The starting design was a minibinder of 94 residues that laid its strands and their connecting loops against a bacterial protein, PTS fructose transporter subunit IIA.

Target sequence: MKIMDFLNKKAVIANLRSTDKEGVIKELVESLVKAAEIKNREEMMKAILAREALGSTGIGQGIGIPHAKSPNVKELVAAFGLSQKGVNFDSLDGEAVYIFFLLIAPEESAGPHLKALARISRMLKDKYFREQLKKSKDEREILRIIQEEDAKEALR

Starting binder sequence: MNLNLEGRFREEDIFFTRFTDGSVLAVLKKNDKALEILKKVLEKYPDQVVYVAFDDGDGEAVVRIKDGEVTYDDDEEDEELEEFARKAVEEVNQ

Backbone model:
């Protein structure tokens, strides 16, 4: 599975403004609304925050992967965001989060959802890849870096 | 092994998360600790669906474990992952 199969190019934010959990999730969800990937912002916010209440998706090393299932999406969709300031995301390692992948999947879509989370997790464990993303200046550069990583995955 | 792993990377490069329906995903590194980790996940969540993948495996295979049954969750298969999952289920059920 390639990241670009589910990441909407219009839902990439090179400079997140918010510095707290709810604010960042709101920016990412809003980018999907603006990209016409989702229609009900409040329901998506609710679903993401309900999952977040089980335990922070700030997984360490400056990475957050807020995610949820929703009956209101027909296919797996993602948004990406980069924070220069860092976000207090309640991360389990106590550090700020700089790199965000927000993922929303259909309720019935167990396979694609799991493959996407596994793919994102594998990609973000690479320190070099994380540093390239954090140094990005605009959405075009972010997309190029992700597309290059997708090309490398094809060779594995 | 400390299994308070929800949504964090650990020294073994484990990714672990839960969904609101109670199902569990574990992405594991292929090493000599992986079997004990999966056994502990299965013991902690005996009534839940558990999804398992190798971080460093070939391809994108995901195995689904429910009630001791091991199946693939999609059309991508990995015999090493399947055998690993079956071994963990067998050892937990001893």
């Amino acid at each position: 599975m390639k990241i670009m199969d589910f990441l909407n190019k219009k839902a990439v934010i090179a400079n997140l403004r918010s510095t707290d959990k709810e604010g960042v999730i709101k920016e990412l969800v809003e980018s999907l609304v603006k990209a016409a990937e989702i229609k009900n912002r409040e329901e998506m916010m609710k679903a993401i925050l309900a999952r977040e209440a089980l335990g922070s998706t700030g997984i360490g090393q400056g990475i957050g992967i807020p995610h949820a299932k929703s009956p209101n999406v027909k296919e797996l969709v993602a948004a990406f965001g980069l924070s220069q300031k860092g976000v207090n995301f309640d991360s389990l390692d106590g550090e700020a989060v700089y790199i965000f992948f927000l993922l929303i999947a259909p309720e019935e879509s167990a396979g694609p959802h799991l493959k996407a989370l596994a793919r994102i997790s594998r990609m973000l464990k690479d320190k070099y890849f994380r540093e390239q993303l954090k140094k990005s200046k605009d959405e075009r550069e972010i997309l190029r870096i992700i597309q290059e990583e997708d090309a490398k995955e094809a060779l594995r | 092994m400390n299994l308070n792993l929800e949504g964090r990377f650990r020294e073994e490069d484990i990714f672990f998360t839960r969904f609101t329906d109670g199902s569990v995903l574990a992405v594991l590194k292929k090493n000599d600790k992986a079997l004990e980790i999966l056994k502990k996940v299965l013991e902690k969540y005996p009534d839940q669906v558990v999804y398992v993948a190798f971080d460093d495996g070939d391809g994108e295979a995901v195995v689904r474990i429910k009630d001791g049954e091991v199946t693939y969750d999609d059309d991508e298969e990995d015999e090493e992952l399947e055998e690993f999952a079956r071994k963990a289920v067998e050892e937990v059920n001893q």

Every structure and binding effect described here is a computational prediction, not a measurement.

The binder's F19 rested against target H67, K69, H113, L114 and L117, while binder L25, V27, Y51 and V62 lined the target's helical stretch from A110 to A118. Binder F9 and F15 both met target I59. Among the polar contacts, binder T17 hydrogen-bonded to target R51 and H67, and the binder's acidic D21, D55, E60 and D74 formed salt bridges with target K69, K125, R122 and K115, respectively. Each variant below changed only the binder and was built from, and compared with, the best design so far.

With D73E, predicted affinity was far higher than for the starting design. In its binder loop, D73 had hydrogen-bonded to the backbone of target G111. Glutamate has the same charge but an extra methylene, and it lay against target L114 instead, so the benefit may have come from reaching that nonpolar surface. Elsewhere, binder R18 replaced T20 against target L54, and binder F19 lost contact with target K69. This variant became the best design so far.

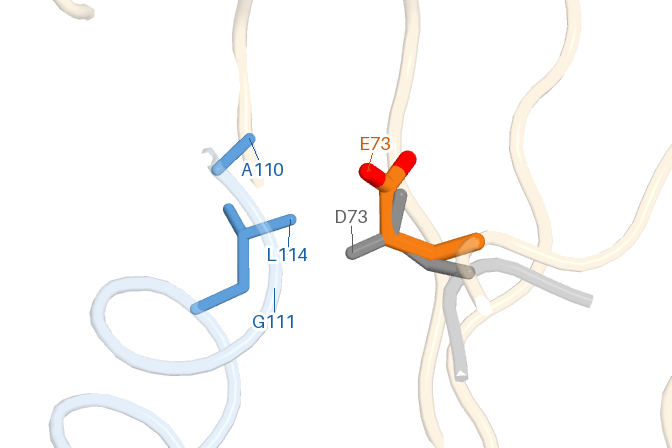
D73E near target A110, G111 and L114, with the old side chain in gray, the new one in orange and target residues in blue. In every panel, a dashed line is a polar contact in that particular model; the text counts only contacts that most of the models share.

The D13W variant scored below the best design so far. The binder's loop aspartate had rested against target K125, whereas tryptophan found no lasting partner, and binder R18 came away from target L54. A small acid probably suited the neighborhood of a lysine better than a bulky, neutral ring did. D13 stayed.

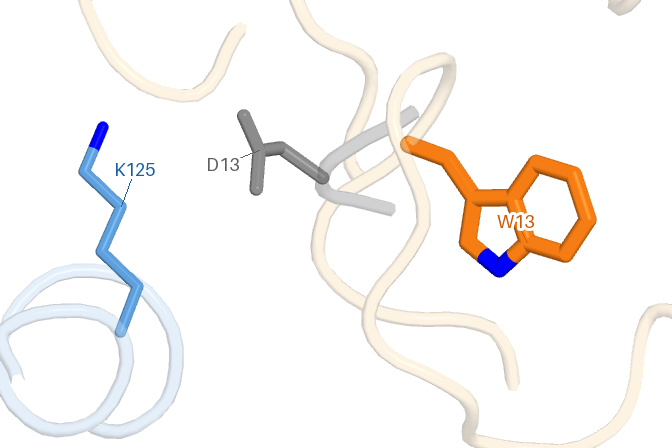
The D13W swap, shown with target K125.

T17N, in the binder's second strand, was disfavored by the calculation. Asparagine still hydrogen-bonded to target R51 and H67, but it lost threonine's close fit against H67. Threonine offers a methyl group beside its hydroxyl and sits comfortably in strands, which suggests that shape mattered here as well as hydrogen bonding. T17 was retained.

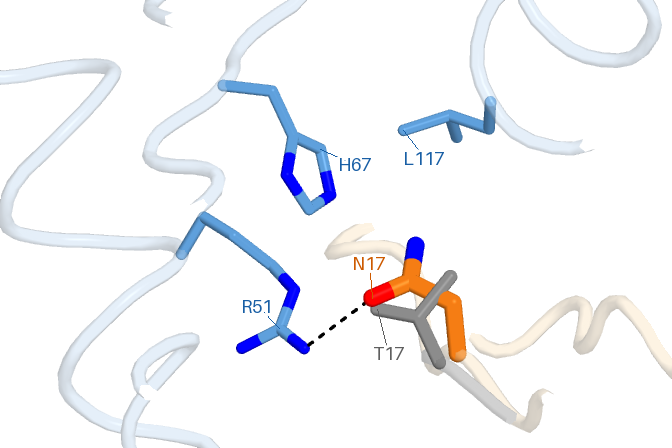
T17N with target R51, H67 and L117.

The loop swap G57E made the design less likely to bind, by the model. Glycine had only grazed target R156, while glutamate lay against it and formed a salt bridge, and binder D55 gained contact with target R122. These added contacts do not explain the result. The loop may have needed glycine's backbone freedom, and the swap was dropped.

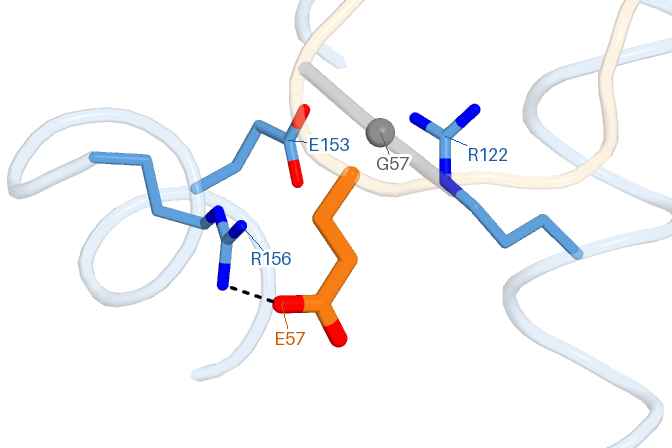
G57E with target R122, E153 and R156.

Predicted affinity was lower with R18P, so R18 remained. In the binder's second strand, arginine had hydrogen-bonded through its own backbone to target R51 and also bonded to the backbone of target L54. Proline preserved the R51 bond and nestled against both residues, but lost the bond to L54. That loss, or the strain of fitting proline into a strand, could account for the decline.

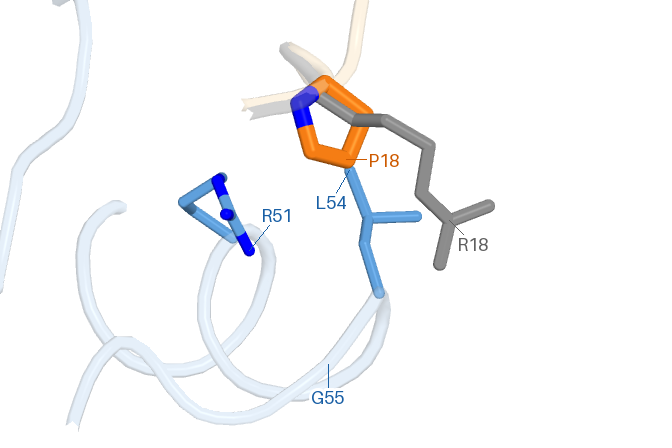
R18P alongside target R51, L54 and G55.

D74W scored far below the best design so far. The binder's loop gave up its salt bridge to target K115, and the indole spread over target A110, G111, L114 and K115. The binder shifted, separating its E73 from target L114 and its R18 from target L54. A broad aromatic contact was apparently a poor exchange for a charge pair and the earlier seating, and D74 was kept.

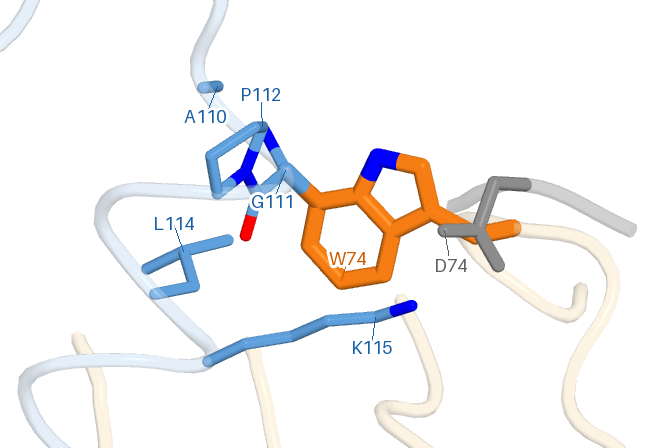
D74W with target A110, G111, P112, L114 and K115.

The calculation strongly disfavored F19D. From the binder's second strand, phenylalanine had fitted against target H67, H113, L114 and L117. Aspartate left all of these for a salt bridge with target K69, the binder moved, and its F15 lost target I59. The likely lesson is that a charge pair could not replace a ring covering histidines and leucines. F19 stayed in place.

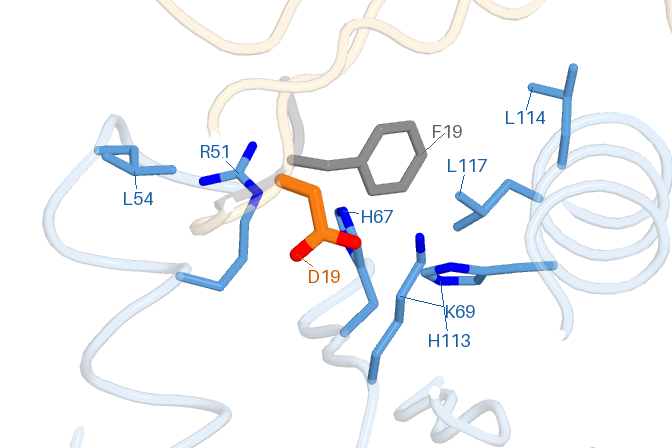
F19D amid target residues including H67, K69, H113, L114 and L117.

K29Q left predicted affinity about the same. Lysine and glutamine alike only brushed target K125 from this binder loop, so removing the positive charge seems to have mattered little at the fringe of the interface. The swap was not carried forward.

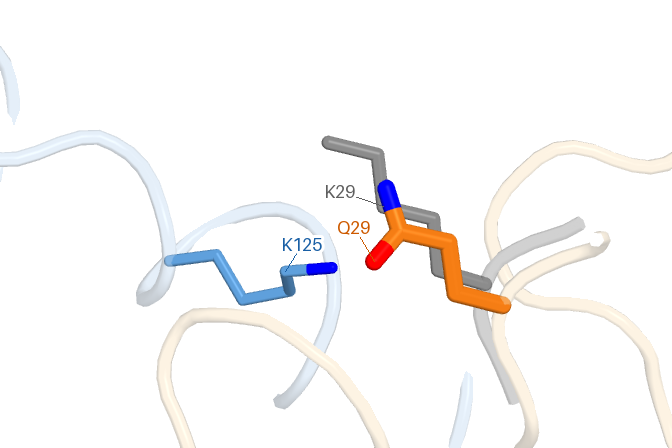
The K29Q swap and target K125.

The double swap F19V+Y51T was far less likely to bind, by the model, and was set aside. Binder F19 had contacted target H67, H113, L114 and L117, and Y51, in the binder's fourth strand, had also leaned on L114. The variant could not be placed reliably on the target, so its contacts are unknown. Shrinking both aromatics plausibly removed too much nonpolar surface, but their separate effects cannot be told apart.

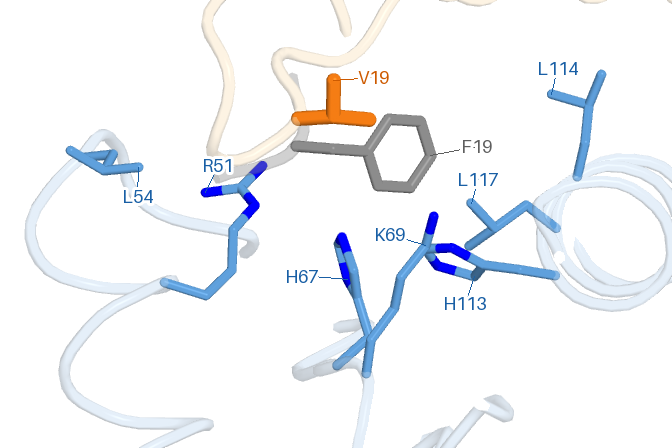
The F19V swap of F19V+Y51T, with target residues including H67, H113, L114 and L117.

R8S scored far above the best design so far. The binder's loop arginine had lain against target L92, whereas serine hydrogen-bonded to target R51. Binder N4 took over the L92 contact, and binder R10 settled against target I59 with a backbone-to-backbone hydrogen bond, although binder R18 lost its packing against target L54. A small polar residue may have let the first strand draw up to the target loop. The design with D73E+R8S was carried forward.

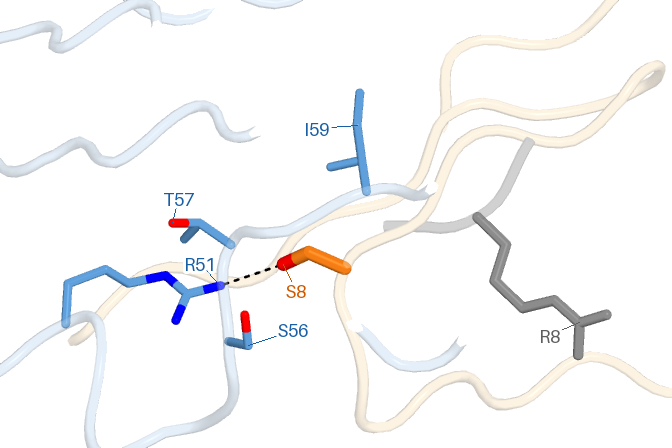
R8S with target R51, S56, T57 and I59, the old binder superimposed on the new pose.

R18M+D55E was favored by the calculation. Methionine kept the binder's backbone hydrogen bond to target R51 but lost the bond to target L54. In its loop, binder E55 preserved the salt bridge with target K125 and also lay along target R122 and K125. Binder S8, T20 and E73 added contacts with target T57, A50 and A110, respectively, as binder N4 left target L92. A longer acid, or less positive charge near R51, might have helped, but neither swap was tested alone. Both joined the best design so far.

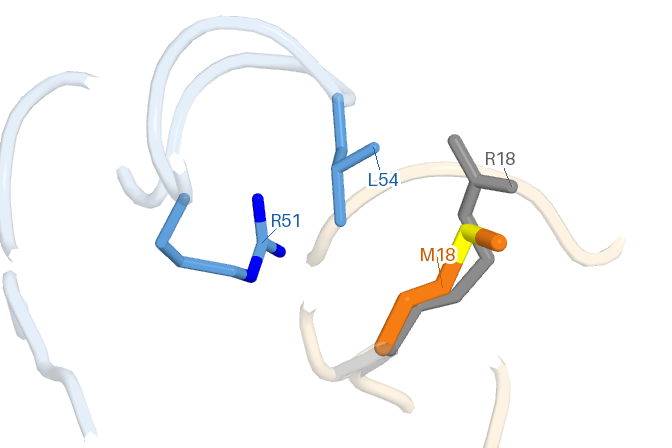
The R18M swap of R18M+D55E, with target R51 and L54.

For R10M+E73R, predicted affinity was lower. In the binder's first strand, methionine retained the backbone pairing with target I59 but gave up arginine's hydrogen bonds to target Q61 and the backbone of S121 and L124. Binder E73 had rested on target A110 and L114, while R73 made no persistent contact. This variant alone could not show which loss mattered, and neither swap was kept.

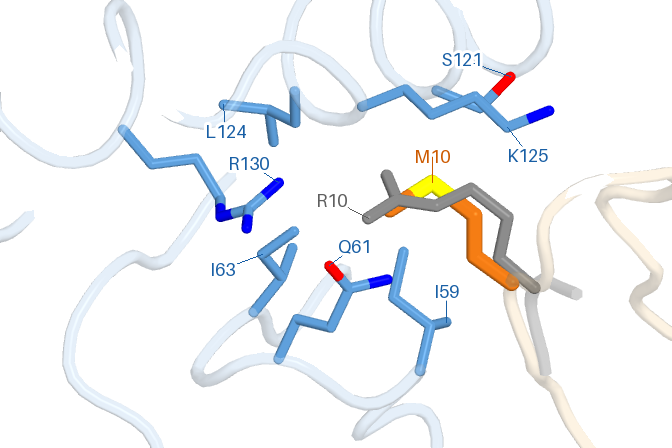
The R10M swap of R10M+E73R, with target residues including I59, Q61, S121 and K125.

R10M by itself scored about level with the best design so far and was not adopted. Methionine again held target I59 and K125 and lay against S121. Its lost hydrogen bonds may have been offset by that packing and by removing a positive charge near target R130. The comparison points to E73R as the liability in the previous variant, perhaps because it abandoned target L114 and put a positive charge near a helix bearing K115.

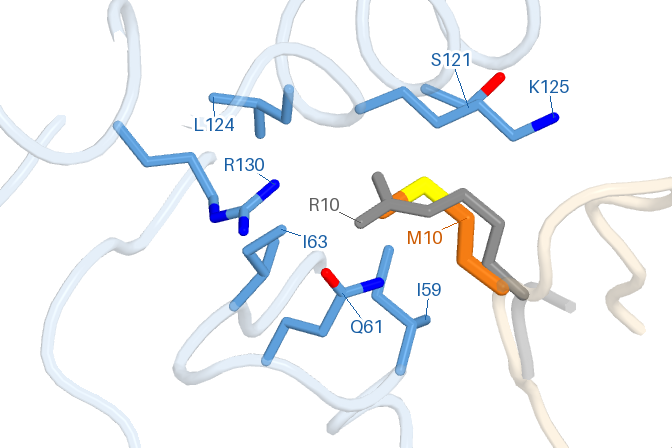
R10M alone, with target residues including I59, Q61, S121, K125 and R130.

The calculation was essentially indifferent to E6K. The binder's loop glutamate had only skimmed target L92, and lysine had no stable contact. With so little interaction at stake, even a charge reversal appeared to be tolerated. E6 was left as it was.

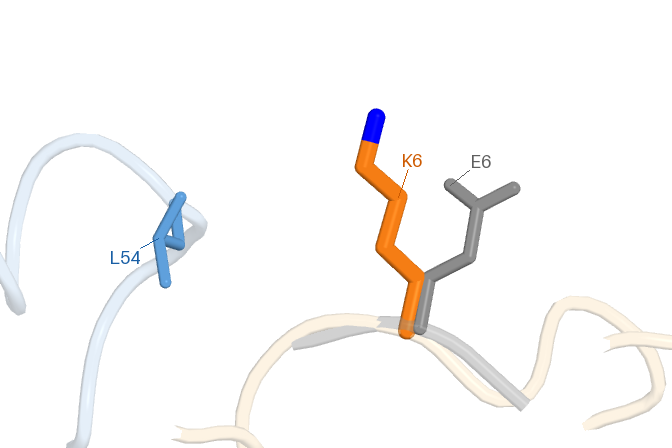
The E6K swap, shown with target L54.

G7L+D21E was much less likely to bind, by the model. Binder G7 had sat lightly beside target R51 and L54 to S56, and binder D21 had formed a salt bridge with target K69. Neither replacement held a steady contact. The binder shifted, its S8 lost target R51 and T57, and its R10 lost the backbone pairing with target I59. Leucine may have disturbed one loop, or the longer acid may have fitted poorly in the other. The pair was discarded without separating these possibilities.

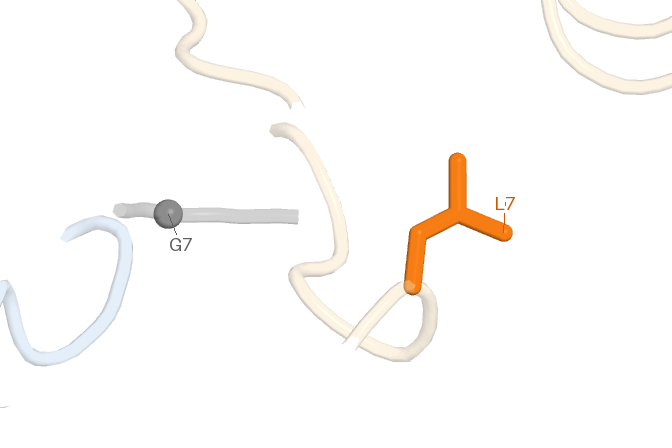
The G7L swap of G7L+D21E, with the old binder superimposed on the new pose and no target residue near enough to draw.

Predicted affinity was far lower for V27F+E60F. In the binder's third strand, F27 kept valine's contact with target A118 and extended to L114, while binder V62 and E73 lost that leucine. Binder F60 stayed against target K115 and added a backbone hydrogen bond to it, but surrendered glutamate's hydrogen bond and packing with target M1. Crowding around L114 and removal of an acid from a basic region are both plausible causes. Neither swap was retained.

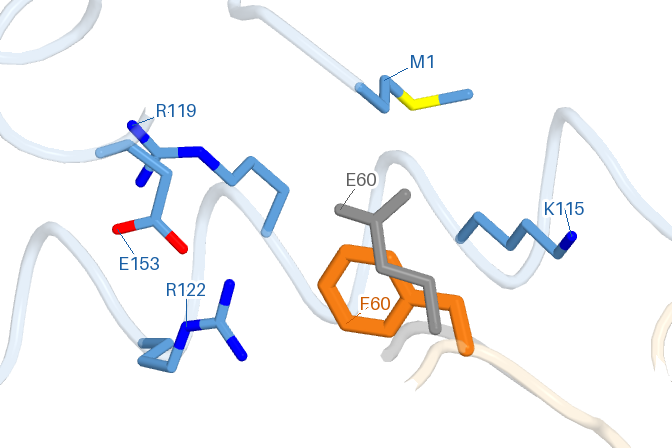
The E60F swap of V27F+E60F, with target M1, K115, R119, R122 and E153.

M18L+L25I was heavily disfavored by the calculation and was dropped. Binder L18 maintained the backbone bond to target R51 and added contact with L54. In the third strand, binder I25 still touched target L114 but no longer reached L117. Binder F19 also lost both of those leucines, and binder Y51 lost L114. Isoleucine branches closer to the backbone than leucine and may have unsettled this nonpolar cluster, although the paired swap leaves that unproven.

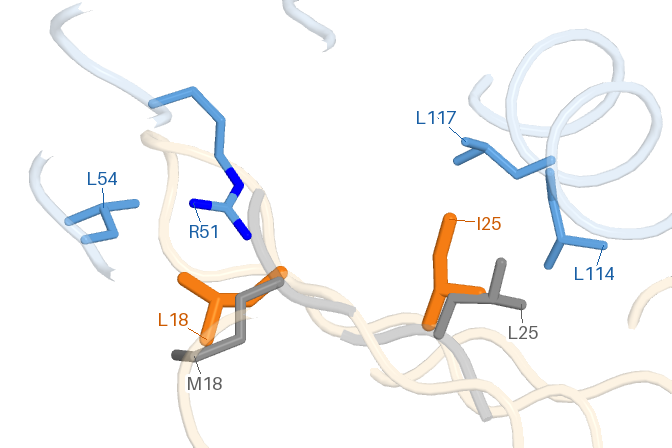
M18L+L25I with target R51, L54, L114 and L117.

G7F was about as likely to bind, by the model, as the best design so far. Where glycine had hovered near target R51 and L54 to S56, phenylalanine reached target L92. Binder E12 gained a salt bridge with target K125, while binder S8 and E73 lost contact with target T57 and A110, respectively, so gains and losses may have cancelled. The swap was not kept, but it suggests that bulk at position 7 was not enough to explain the G7L+D21E result.

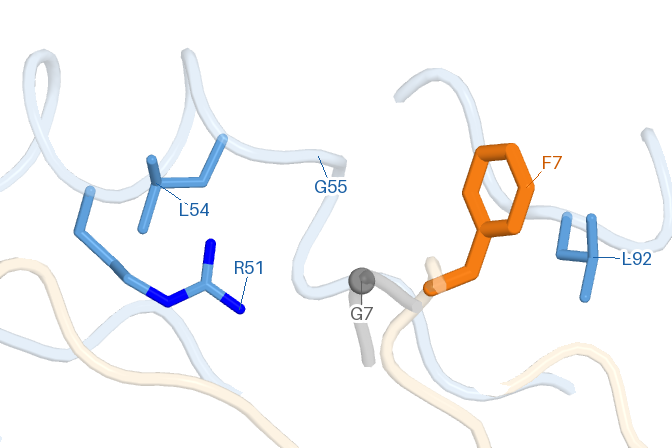
G7F with target R51, L54, G55 and L92.

The best design overall carried R8S+R18M+D55E+E73 in place of the starting R8, R18, D55 and D73. Its predicted affinity was far higher than that of the start, and its interface was modelled with confidence.

Final binder sequence: MNLNLEGSFREEDIFFTMFTDGSVLAVLKKNDKALEILKKVLEKYPDQVVYVAFEDGDGEAVVRIKDGEVTYEDDEEDEELEEFARKAVEEVNQ

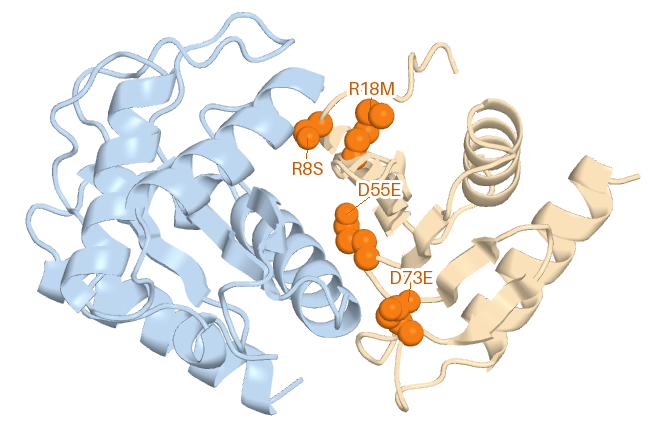
The whole final complex, with the target in pale blue, the binder in pale orange and side chains that differ from the start as orange spheres.

Against this target, the predictions favored a closely fitted nonpolar center: an aromatic at binder position 19 against target H67, H113, L114 and L117, supported by binder L25, V27 and Y51, though those supporting positions were changed only in double swaps. Beside that center, they preferred threonine at binder position 17, which both bonded to and packed against target H67. They also favored a small polar serine at binder position 8, which met target R51 and came with backbone pairing between binder position 10 and target I59.

Around the center, the favored designs offered acids to a target rich in lysine and arginine. Glutamate was preferred at binder position 73, where it reached target L114, and binder D74, E55 and D21 paired with target K115, K125 and K69, respectively, with the clearest evidence for D74. Binder positions 6, 7, 10 and 29 tolerated the single swaps tried. The calculations argued against an acid at binder position 19, tryptophan at 13 or 74, proline at 18, glutamate at 57 and probably arginine at 73. More broadly, they disfavored variants that added contacts while loosening the binder's fit around target L114 and L117.